The starting design is a 65-residue minibinder, two helices joined by a loop, set against PorC, a subunit of pyruvate synthase.

Target: MEKSIIISGSGGQGILLFGRLIAHTLMIEGKNVTYFPSYGAEIRGGTANCSVIVSDDLIGSPLVINPDILIVFNCPSLERFLPRLQREGVLFYDSSLITSDGCDRLSVVDETSDFHSFGVEASGKAAGLGSIRYANMVMFGALLRKTVISDLSKAEKGLRALVSERHRALIPGNLEAIKVGYEL

Starting binder: MTKEEMQERIKEHNEASFQYYAIIWSASPPMLEDDPDKVPLTEEEKKRLKELKAEIEELKKQLFS

This is the structural model for those sequences.
């Protein structure tokens, strides 16, 4: 089994860290994983993206052209990457930020059967938890629920492995956000 | 390059990237709400980040060329 993922959004939405958490969680499970964050384009355009490949087998190319899973947090990302989504692929989008009156591309999502889509109120639920900065973790919970890529137990291990000792106090809030997204 | 060579370069890239973010993460985890507690990086940490970024960029050239 091999799956490719593109995650994209605005700078400050924790996009690169979200991709790293996915990658690290899957590496702990013993999968072969790539992780390639955007380093230059993110800074200049205010847009961040990263790609992850996970495989049970050796990975023959690091390039993600047509992702199996696309996760987006703003309309520019949806516009840029939706045409690349694999047929029968899965789209996750932050429906708190990407709306039909603000994003013309969203009408294409609603009218097609070429892929599956999940509108996740990631920023809305995150705000209810006390900070919109939790939106990436709410989205991670939704990803875990709607796909078989991993589970909550392994995601918790991944989060604990990423967070430094001095920041351990931040783990419970982030885990709650993941669980909220998982239950949506 | 062969699949085996590709996988080895990928492992090297992953390790360098994880070390890079371990340093960044220790100073300020951007997905978390506590920006006012950001700790300045030491000069040694800044030097290490520069070295890791150079290694990452070299590995990306090999992987995508």
């Amino acid at each position: 089994m091999e799956k490719s993922i593109i995650i994209s959004g605005s700078g400050g939405q924790g996009i690169l860290l979200f991709g790293r958490l996915i990658a690290h969680t899957l590496m702990i499970e013993g999968k072969n994983v790539t992780y390639f964050p955007s380093y230059g384009a993110e800074i200049r355009g205010g847009t961040a993206n990263c790609s992850v490949i996970v495989s049970d087998d050796l990975i023959g190319s690091p390039l993600v052209i047509n992702p199996d899973i696309l996760i987006v947090f703003n309309c520019p990302s949806l516009e840029r990457f939706l045409p690349r989504l694999q047929r029968e692929g899965v789209l996750f989008y932050d429906s708190s930020l990407i709306t039909s009156d603000g994003c013309d591309r969203l009408s294409v999502v609603d009218e097609t059967s070429d892929f599956h889509s999940f509108g996740v109120e990631a920023s809305g639920k995150a705000a209810g938890l006390g900070s919109i900065r939790y939106a990436n973790m709410v989205m991670f919970g939704a990803l875990l629920r709607k796909t078989v890529i991993s589970d909550l137990s392994k995601a918790e291990k991944g989060l604990r492995a990423l967070v430094s000792e001095r920041h351990r106090a931040l783990i419970p809030g982030n885990l709650e956000a993941i669980k909220v997204g998982y239950e949506l | 390059m062969t699949k085996e060579e590709m996988q080895e370069r990928i492992k090297e890239h992953n390790e360098a990237s994880f070390q890079y973010y371990a340093i960044i993460w220790s100073a300020s985890p951007p997905m978390l709400e506590d920006d006012p507690d950001k700790v300045p990086l030491t000069e040694e940490e800044k030097k290490r980040l520069k070295e890791l970024k150079a290694e990452i960029e070299e590995l990306k050239k090999q992987l995508f060329s």

The structures and binding effects described here, however plausible, are computed predictions and not measurements.

The binder's first helix runs along the target from Leu58 and Ile59, past the strand carrying Val33 to Phe36, to Leu16, Leu17 and Arg20. Its loop lies near the target's Arg133, His167 and Leu170, and its second helix rests on the target's Phe36 and Tyr39. Each design below alters the baseline, meaning the best binder up to that point.

## Design 1: Glu57Asp

Glu57, in the binder's second helix, only grazes the target's Tyr39. I'd call Glu57Asp neutral for predicted binding, and the baseline stays. Aspartate keeps the charge on a shorter side chain and makes no lasting contact, so the original touch probably contributes little.

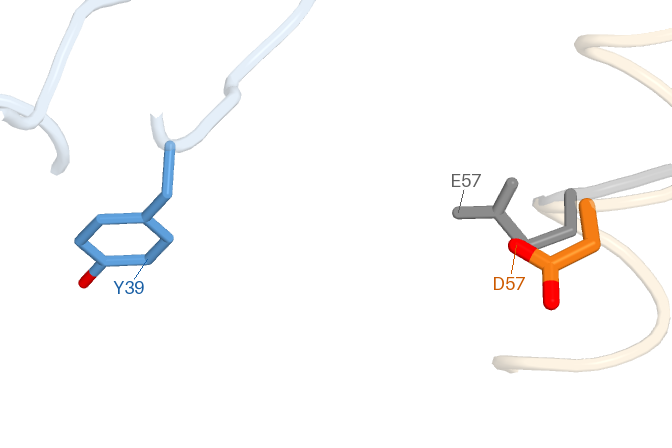
Glu57Asp beside the target's Tyr39, with the old side chain gray, the new one orange and target residues blue. Dashes in these pictures mark polar contacts in a single prediction; some don't hold up in repeat predictions, and the text doesn't count them.

## Design 2: Gln7Arg and Leu32Val

The binder's Gln7 lies against the target's Asn32 and Leu58 and hydrogen-bonds to the backbone of Ile59. In the binder's loop, Leu32 meets the target's Leu170 and bonds through its backbone to Arg133. As a variant of the baseline, this pair is predicted to be a far weaker binder and is dropped. No reliable placement emerges, so there are no new contacts to read. Arginine may be too long to reproduce glutamine's bond, but this design alone cannot separate the changes.

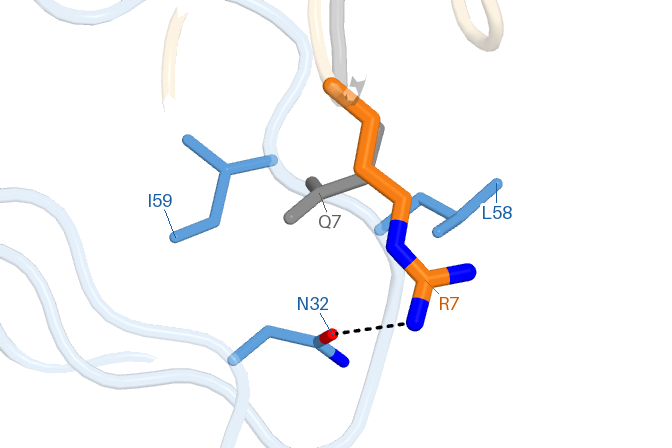
Gln7Arg with the target's Asn32, Leu58 and Ile59.

## Design 3: Met6Leu, Ser17Trp and Tyr21Arg

In the binder's first helix, Met6 touches the target's Gly60 and Pro62, Ser17 brushes Arg20, Tyr35 and Tyr39, and Tyr21 rests on Leu16 and Arg20. In terms of predicted binding, the trio leaves the binder on par with the baseline, and is not kept. Trp17 spreads over the target's Tyr35, Pro37 and Tyr39, while Leu6 loses Pro62 and Arg21 loses Leu16. Gains and losses may cancel.

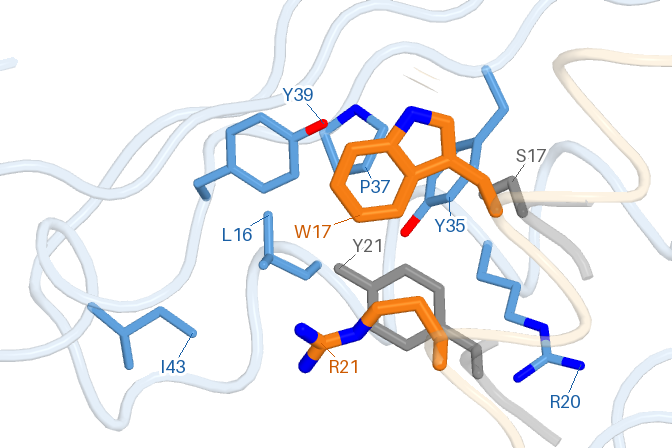
Tyr21Arg and Ser17Trp among the target's Leu16, Arg20, Tyr35, Pro37 and Tyr39.

## Design 4: Phe64Arg

Phe64, near the end of the binder's second helix, covers the target's Phe36, Pro62 and Leu63. Modelling places Phe64Arg below the baseline, which stands. Arginine makes only glancing contact with the target's Phe36, Glu42 and Leu63. A flexible, charged side chain is probably a poor cover for this nonpolar patch, even with an acid nearby.

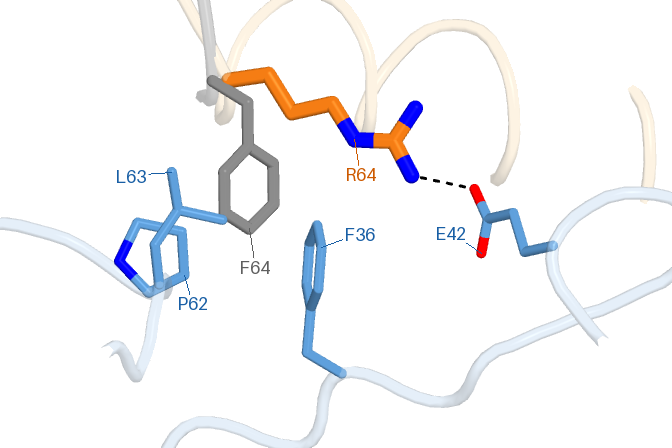
Phe64Arg with the target's Phe36, Glu42, Pro62 and Leu63.

## Design 5: Leu63Asp

The binder's own Leu63 also leans on the target's Phe36. Leu63Asp: a far worse binder by prediction, and discarded. The model finds no dependable way to seat it. Pressing a carboxylate against an aromatic face would strip away its water with no partner in return, a likely reason for the loss.

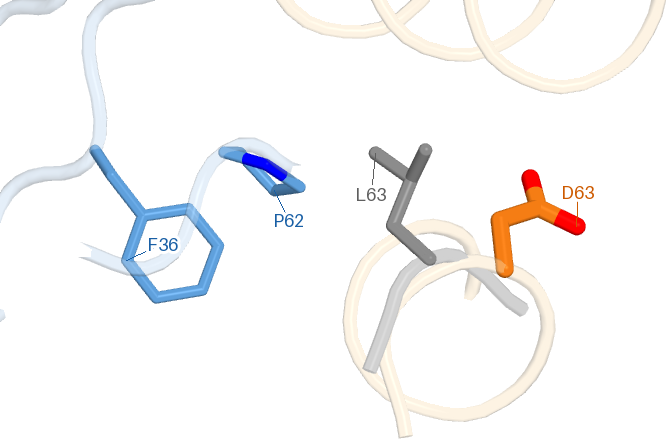
Leu63Asp near the target's Phe36 and Pro62.

## Design 6: Leu32Val

Here the binder's Leu32, which touches the target's Leu170 and makes a backbone bond to Arg133, changes alone. I'd call Leu32Val a winner for predicted binding, and it becomes the baseline. Valine keeps the Leu170 contact and loses the bond, while the binder's Met31 now also reaches Leu170. The smaller, branched side chain may let the loop settle more comfortably. This result also points to Gln7Arg as the likely trouble in design 2.

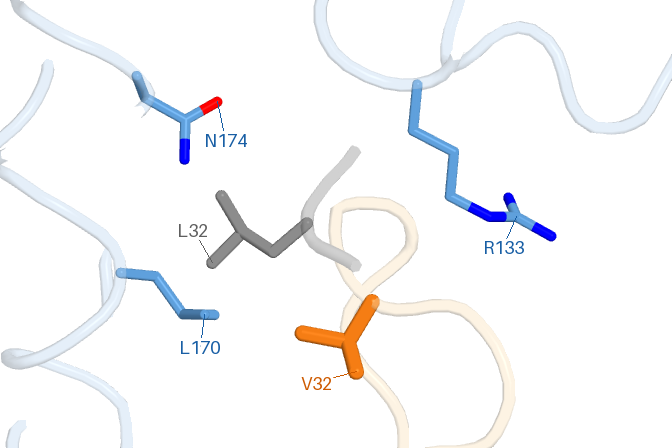
Leu32Val with the target's Arg133, Leu170 and Asn174.

## Design 7: Lys3Ile, Met31Phe and Phe64Ile

The binder's Lys3 touches the target's Leu58 and Gly60, Met31 nestles among Leu17, Val163, Leu170 and Asn174, and Phe64 covers the Phe36 patch. As a variant of the baseline, this combination is expected to bind far more weakly and is set aside. Ile3 keeps only Leu58, Phe31 loses Leu17 and Val163, and Ile64 holds only the target's Leu63. A rigid ring may not follow the recess that methionine fits, but all three sites lose contact and none can be singled out.

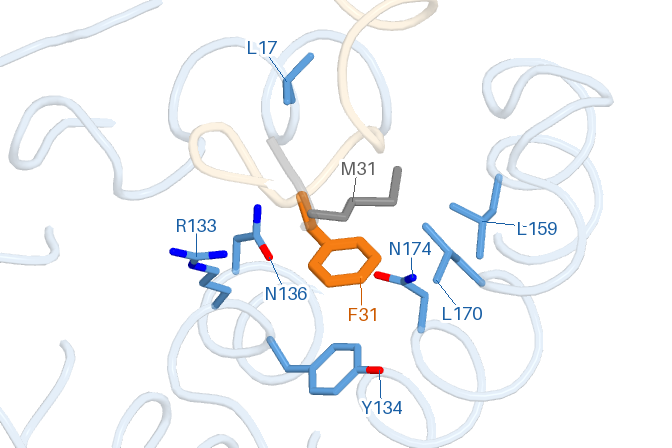
Met31Phe among target residues including Leu17, Leu170 and Asn174.

## Design 8: Phe18Gln

Phe18, in the binder's first helix, lies on the target's Arg20, Met27 and Tyr35, with a backbone bond to Arg20. In terms of predicted binding, Phe18Gln makes the binder inferior to the baseline, so it goes no further. Glutamine merely skims the target's Arg20, His24 and Met27. Its polar amide apparently cannot replace the broad face of the ring.

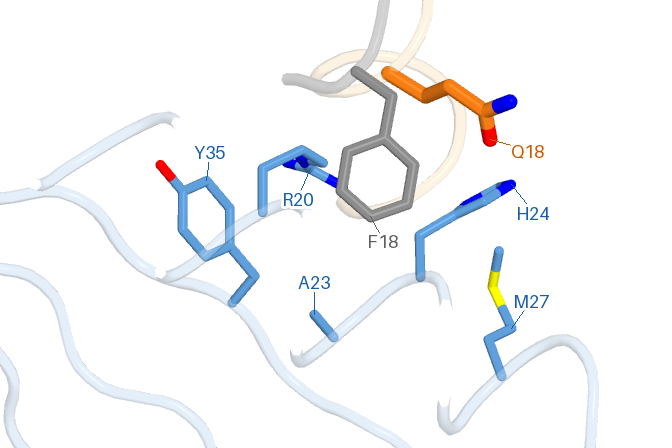
Phe18Gln with the target's Arg20, His24, Met27 and Tyr35.

## Design 9: Phe18Ala and Asp34Glu

The binder's Phe18 again starts on the target's Arg20, Met27 and Tyr35, while Asp34, in the loop, has no regular partner. Modelling places the pair above the baseline, and both changes carry forward. Ala18 hardly reaches Arg20, but Glu34 hydrogen-bonds to the backbone of the target's Gly12, Gly14 and Ile15 and lies against Leu16 and Ile43.

Glycine-rich loops leading into a helix often present backbone NH groups that welcome a negative charge, and glutamate's extra carbon may supply the reach. That is an attractive explanation, although neither change is tested alone.

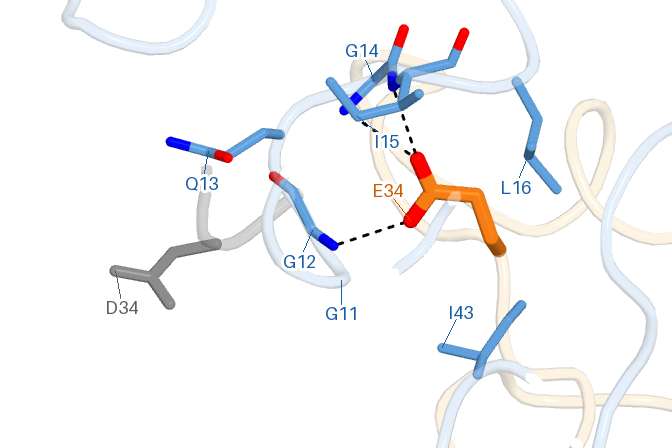
Asp34Glu at the target's Gly11 to Leu16, with the old binder laid onto the new pose.

## Design 10: Glu33Thr

Glu33, in the binder's loop, just brushes the target's Gly12. Glu33Thr: a worse binder in the model, and not retained. Threonine finds no stable partner, and the binder's Pro30, Met31 and Val32 lose contact with the target's Arg133, Leu170 and Gly12, respectively. So faint an original contact hardly explains the drop; the change may instead disturb the loop's shape.

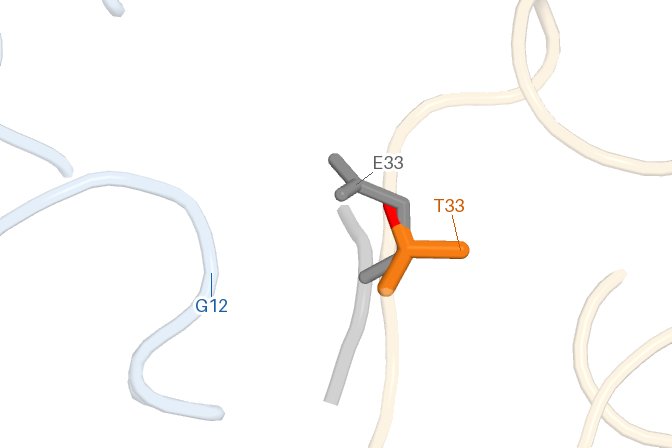
Glu33Thr beside the target's Gly12.

## Design 11: Val32Asn

The binder's Val32 now sits against the target's Gly12, Gly14 and Arg133, with a backbone-to-backbone bond to Gly14. I'd call Val32Asn a loser for predicted binding, so valine stays. Asparagine bonds to the backbone of Arg133 but gives up the Gly14 bond and the Gly12 contact. The binder's Asp35 and Asp37 also lose their salt bridges to the target's Arg44. The new bond seems to come at the price of shifting the loop.

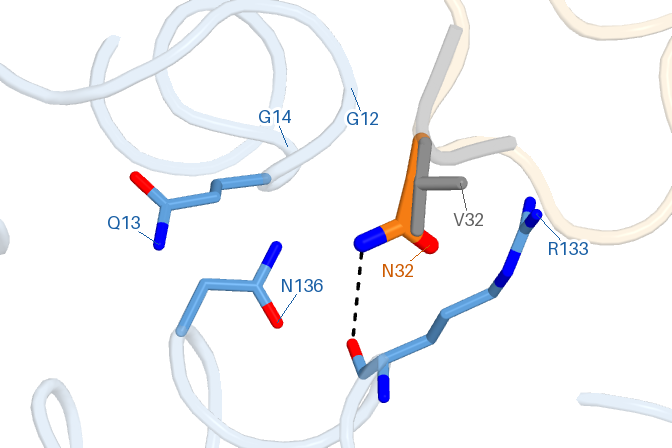
Val32Asn with the target's Gly12, Gly14 and Arg133.

## Design 12: Lys53Tyr

Lys53, in the binder's second helix, lies along the target's Tyr39. As a variant of the baseline, Lys53Tyr is a weaker binder by prediction and is left behind. Tyrosine touches the same residue, but elsewhere the binder's Tyr21 and Ser26 lose their bonds to the target's Ser38 and His167, and the loop trades contacts. The local packing does not explain the result, though the bulkier ring may nudge the whole binder.

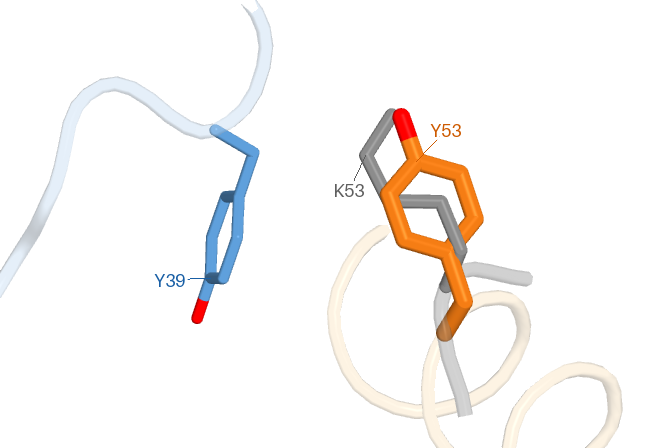
Lys53Tyr against the target's Tyr39.

## Design 13: Lys60Pro

In this baseline, the binder's Lys60 forms a salt bridge with the target's Glu42. In terms of computed binding, Lys60Pro makes the binder far inferior, and it is rejected. Proline touches the target's Phe36, but the bridge is gone, and the binder's His13 loses its bond to the target's Tyr35. Proline lacks the backbone NH that a helix needs, so distortion of the second helix probably adds to the cost.

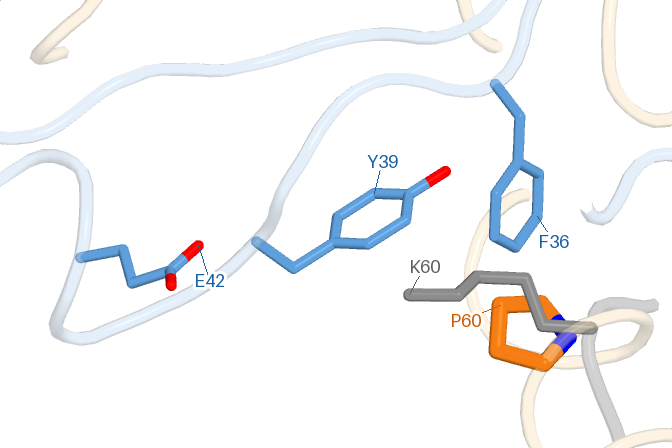
Lys60Pro with the target's Phe36, Tyr39 and Glu42.

## Design 14: Trp25Tyr and Asp37Glu

The binder's Trp25 spans the target's Leu16, Leu17 and Arg20 and bonds through its backbone to His167, while Asp37 pairs with Arg44. Modelling puts this pair far below the baseline, which is unchanged. Tyr25 gains a bond to the backbone of Leu17 but loses Leu16 and His167, and Glu37 has no steady partner. The binder's Glu34 also lets go of the target's Gly12 and Gly14. Either the smaller ring or the longer acid could be unsettling the loop.

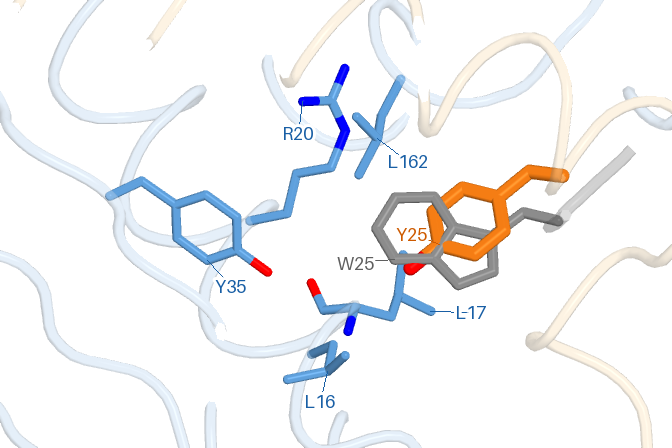
Trp25Tyr with the target's Leu16, Leu17 and Arg20.

## Design 15: Ser26Asp

Ser26, at the end of the binder's first helix, uses its backbone to bond with the target's Arg166 and His167. Ser26Asp: a better binder by prediction, and the new baseline. Aspartate keeps the His167 bond, adds one to the target's Ser164, and lies against Arg166 in a salt bridge. The likely benefit is a negative charge placed where both a positive partner and a hydroxyl can meet it.

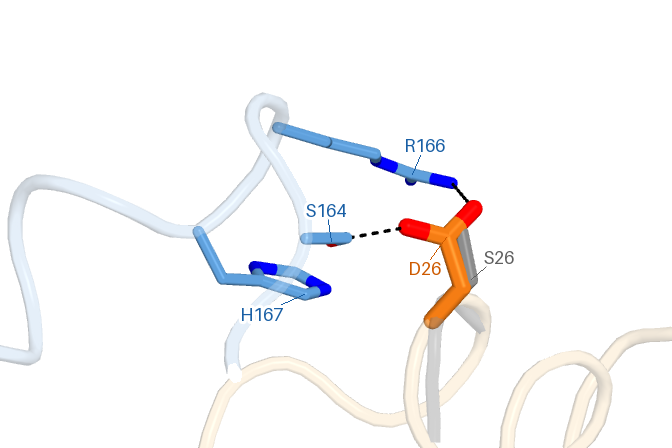
Ser26Asp with the target's Ser164, Arg166 and His167.

## Design 16: Ala18Phe, Pro30Gly and Phe64Leu

The binder's Ala18 and Pro30 make only slight contact with the target's Arg20 and Leu170, respectively, while Phe64 covers the target's Phe36, Pro62 and Leu63. I'd call this trio a winner for predicted binding, and all three are adopted. The restored Phe18 rests on Arg20 and Leu162, Gly30 skims Arg133 and Leu170, and Leu64 keeps only Phe36. Recovered aromatic packing would fit design 8, and glycine may relax the loop, but the credit cannot be divided.

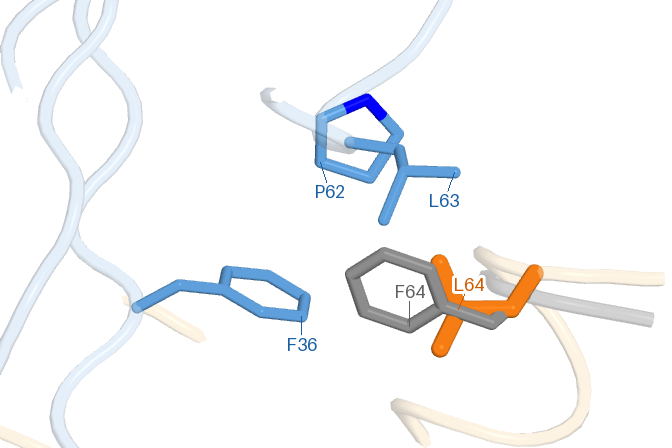
Phe64Leu with the target's Phe36, Pro62 and Leu63.

## Design 17: Ser17Ala, Val32Leu and Glu34Asp

The binder's Ser17 touches the target's Tyr35 and Pro37 and hydrogen-bonds to Tyr39. Its Val32 meets the target's Gly12, Gly14 and Arg133, and its Glu34 bonds to the backbone of Gly12, Gly14 and Ile15. As a variant of the baseline, this set is predicted to bind more weakly and is not kept. Ala17 loses the Tyr39 bond, Leu32 holds only Arg133, and Asp34 scarcely reaches Gly12. A looser grip on the glycine-rich loop would agree with designs 6 and 9, though the changes are again entangled.

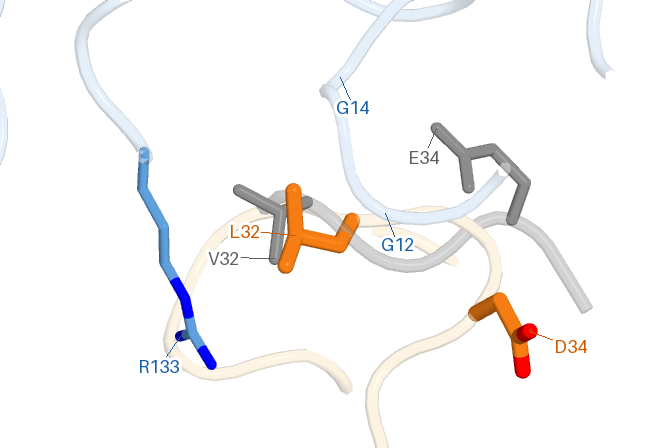
Glu34Asp and Val32Leu near the target's Gly12, Gly14 and Arg133, with the old binder laid onto the new pose.

## What the target wants

The best binder overall is design 16, predicted to bind far better than the start, with a confidently modelled interface. It carries Ser26Asp, Pro30Gly, Leu32Val, Asp34Glu and Phe64Leu, with Phe18 back in place.

Final binder: MTKEEMQERIKEHNEASFQYYAIIWDASPGMVEEDPDKVPLTEEEKKRLKELKAEIEELKKQLLS

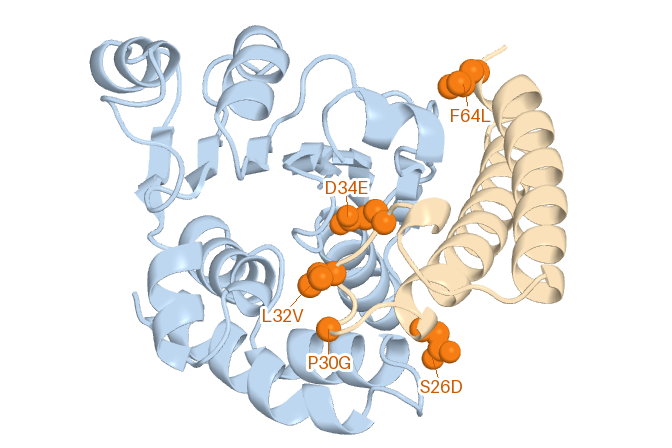
The final complex, target pale blue and binder pale orange, with side chains that differ from the start shown as orange spheres.

In the binder's loop, the predictions favor compact, nonpolar valine at position 32 and, on less direct evidence, glutamate at 34 to reach the backbone of the target's Gly12, Gly14 and Ile15. Just before the loop, they favor aspartate at 26, facing the target's Ser164 and Arg166.

The favored design also keeps Phe18, Tyr21, Trp25 and Met31 over the target surface around Leu16, Leu17 and Arg20, while its Gln7, His13 and Asn14 bond to exposed target backbone. Support for most of these comes from contacts or combined changes. At binder positions 63 and 64, the predictions favor nonpolar cover for the target's Phe36, which leucine supplies.

They disfavor charge against that Phe36 patch, proline at binder position 60, glutamine at 18, asparagine at 32 and probably arginine at 7. They also favor leaving the binder's Glu33 and Lys53 in place, since even these modest contacts, when altered, come with losses elsewhere in the interface.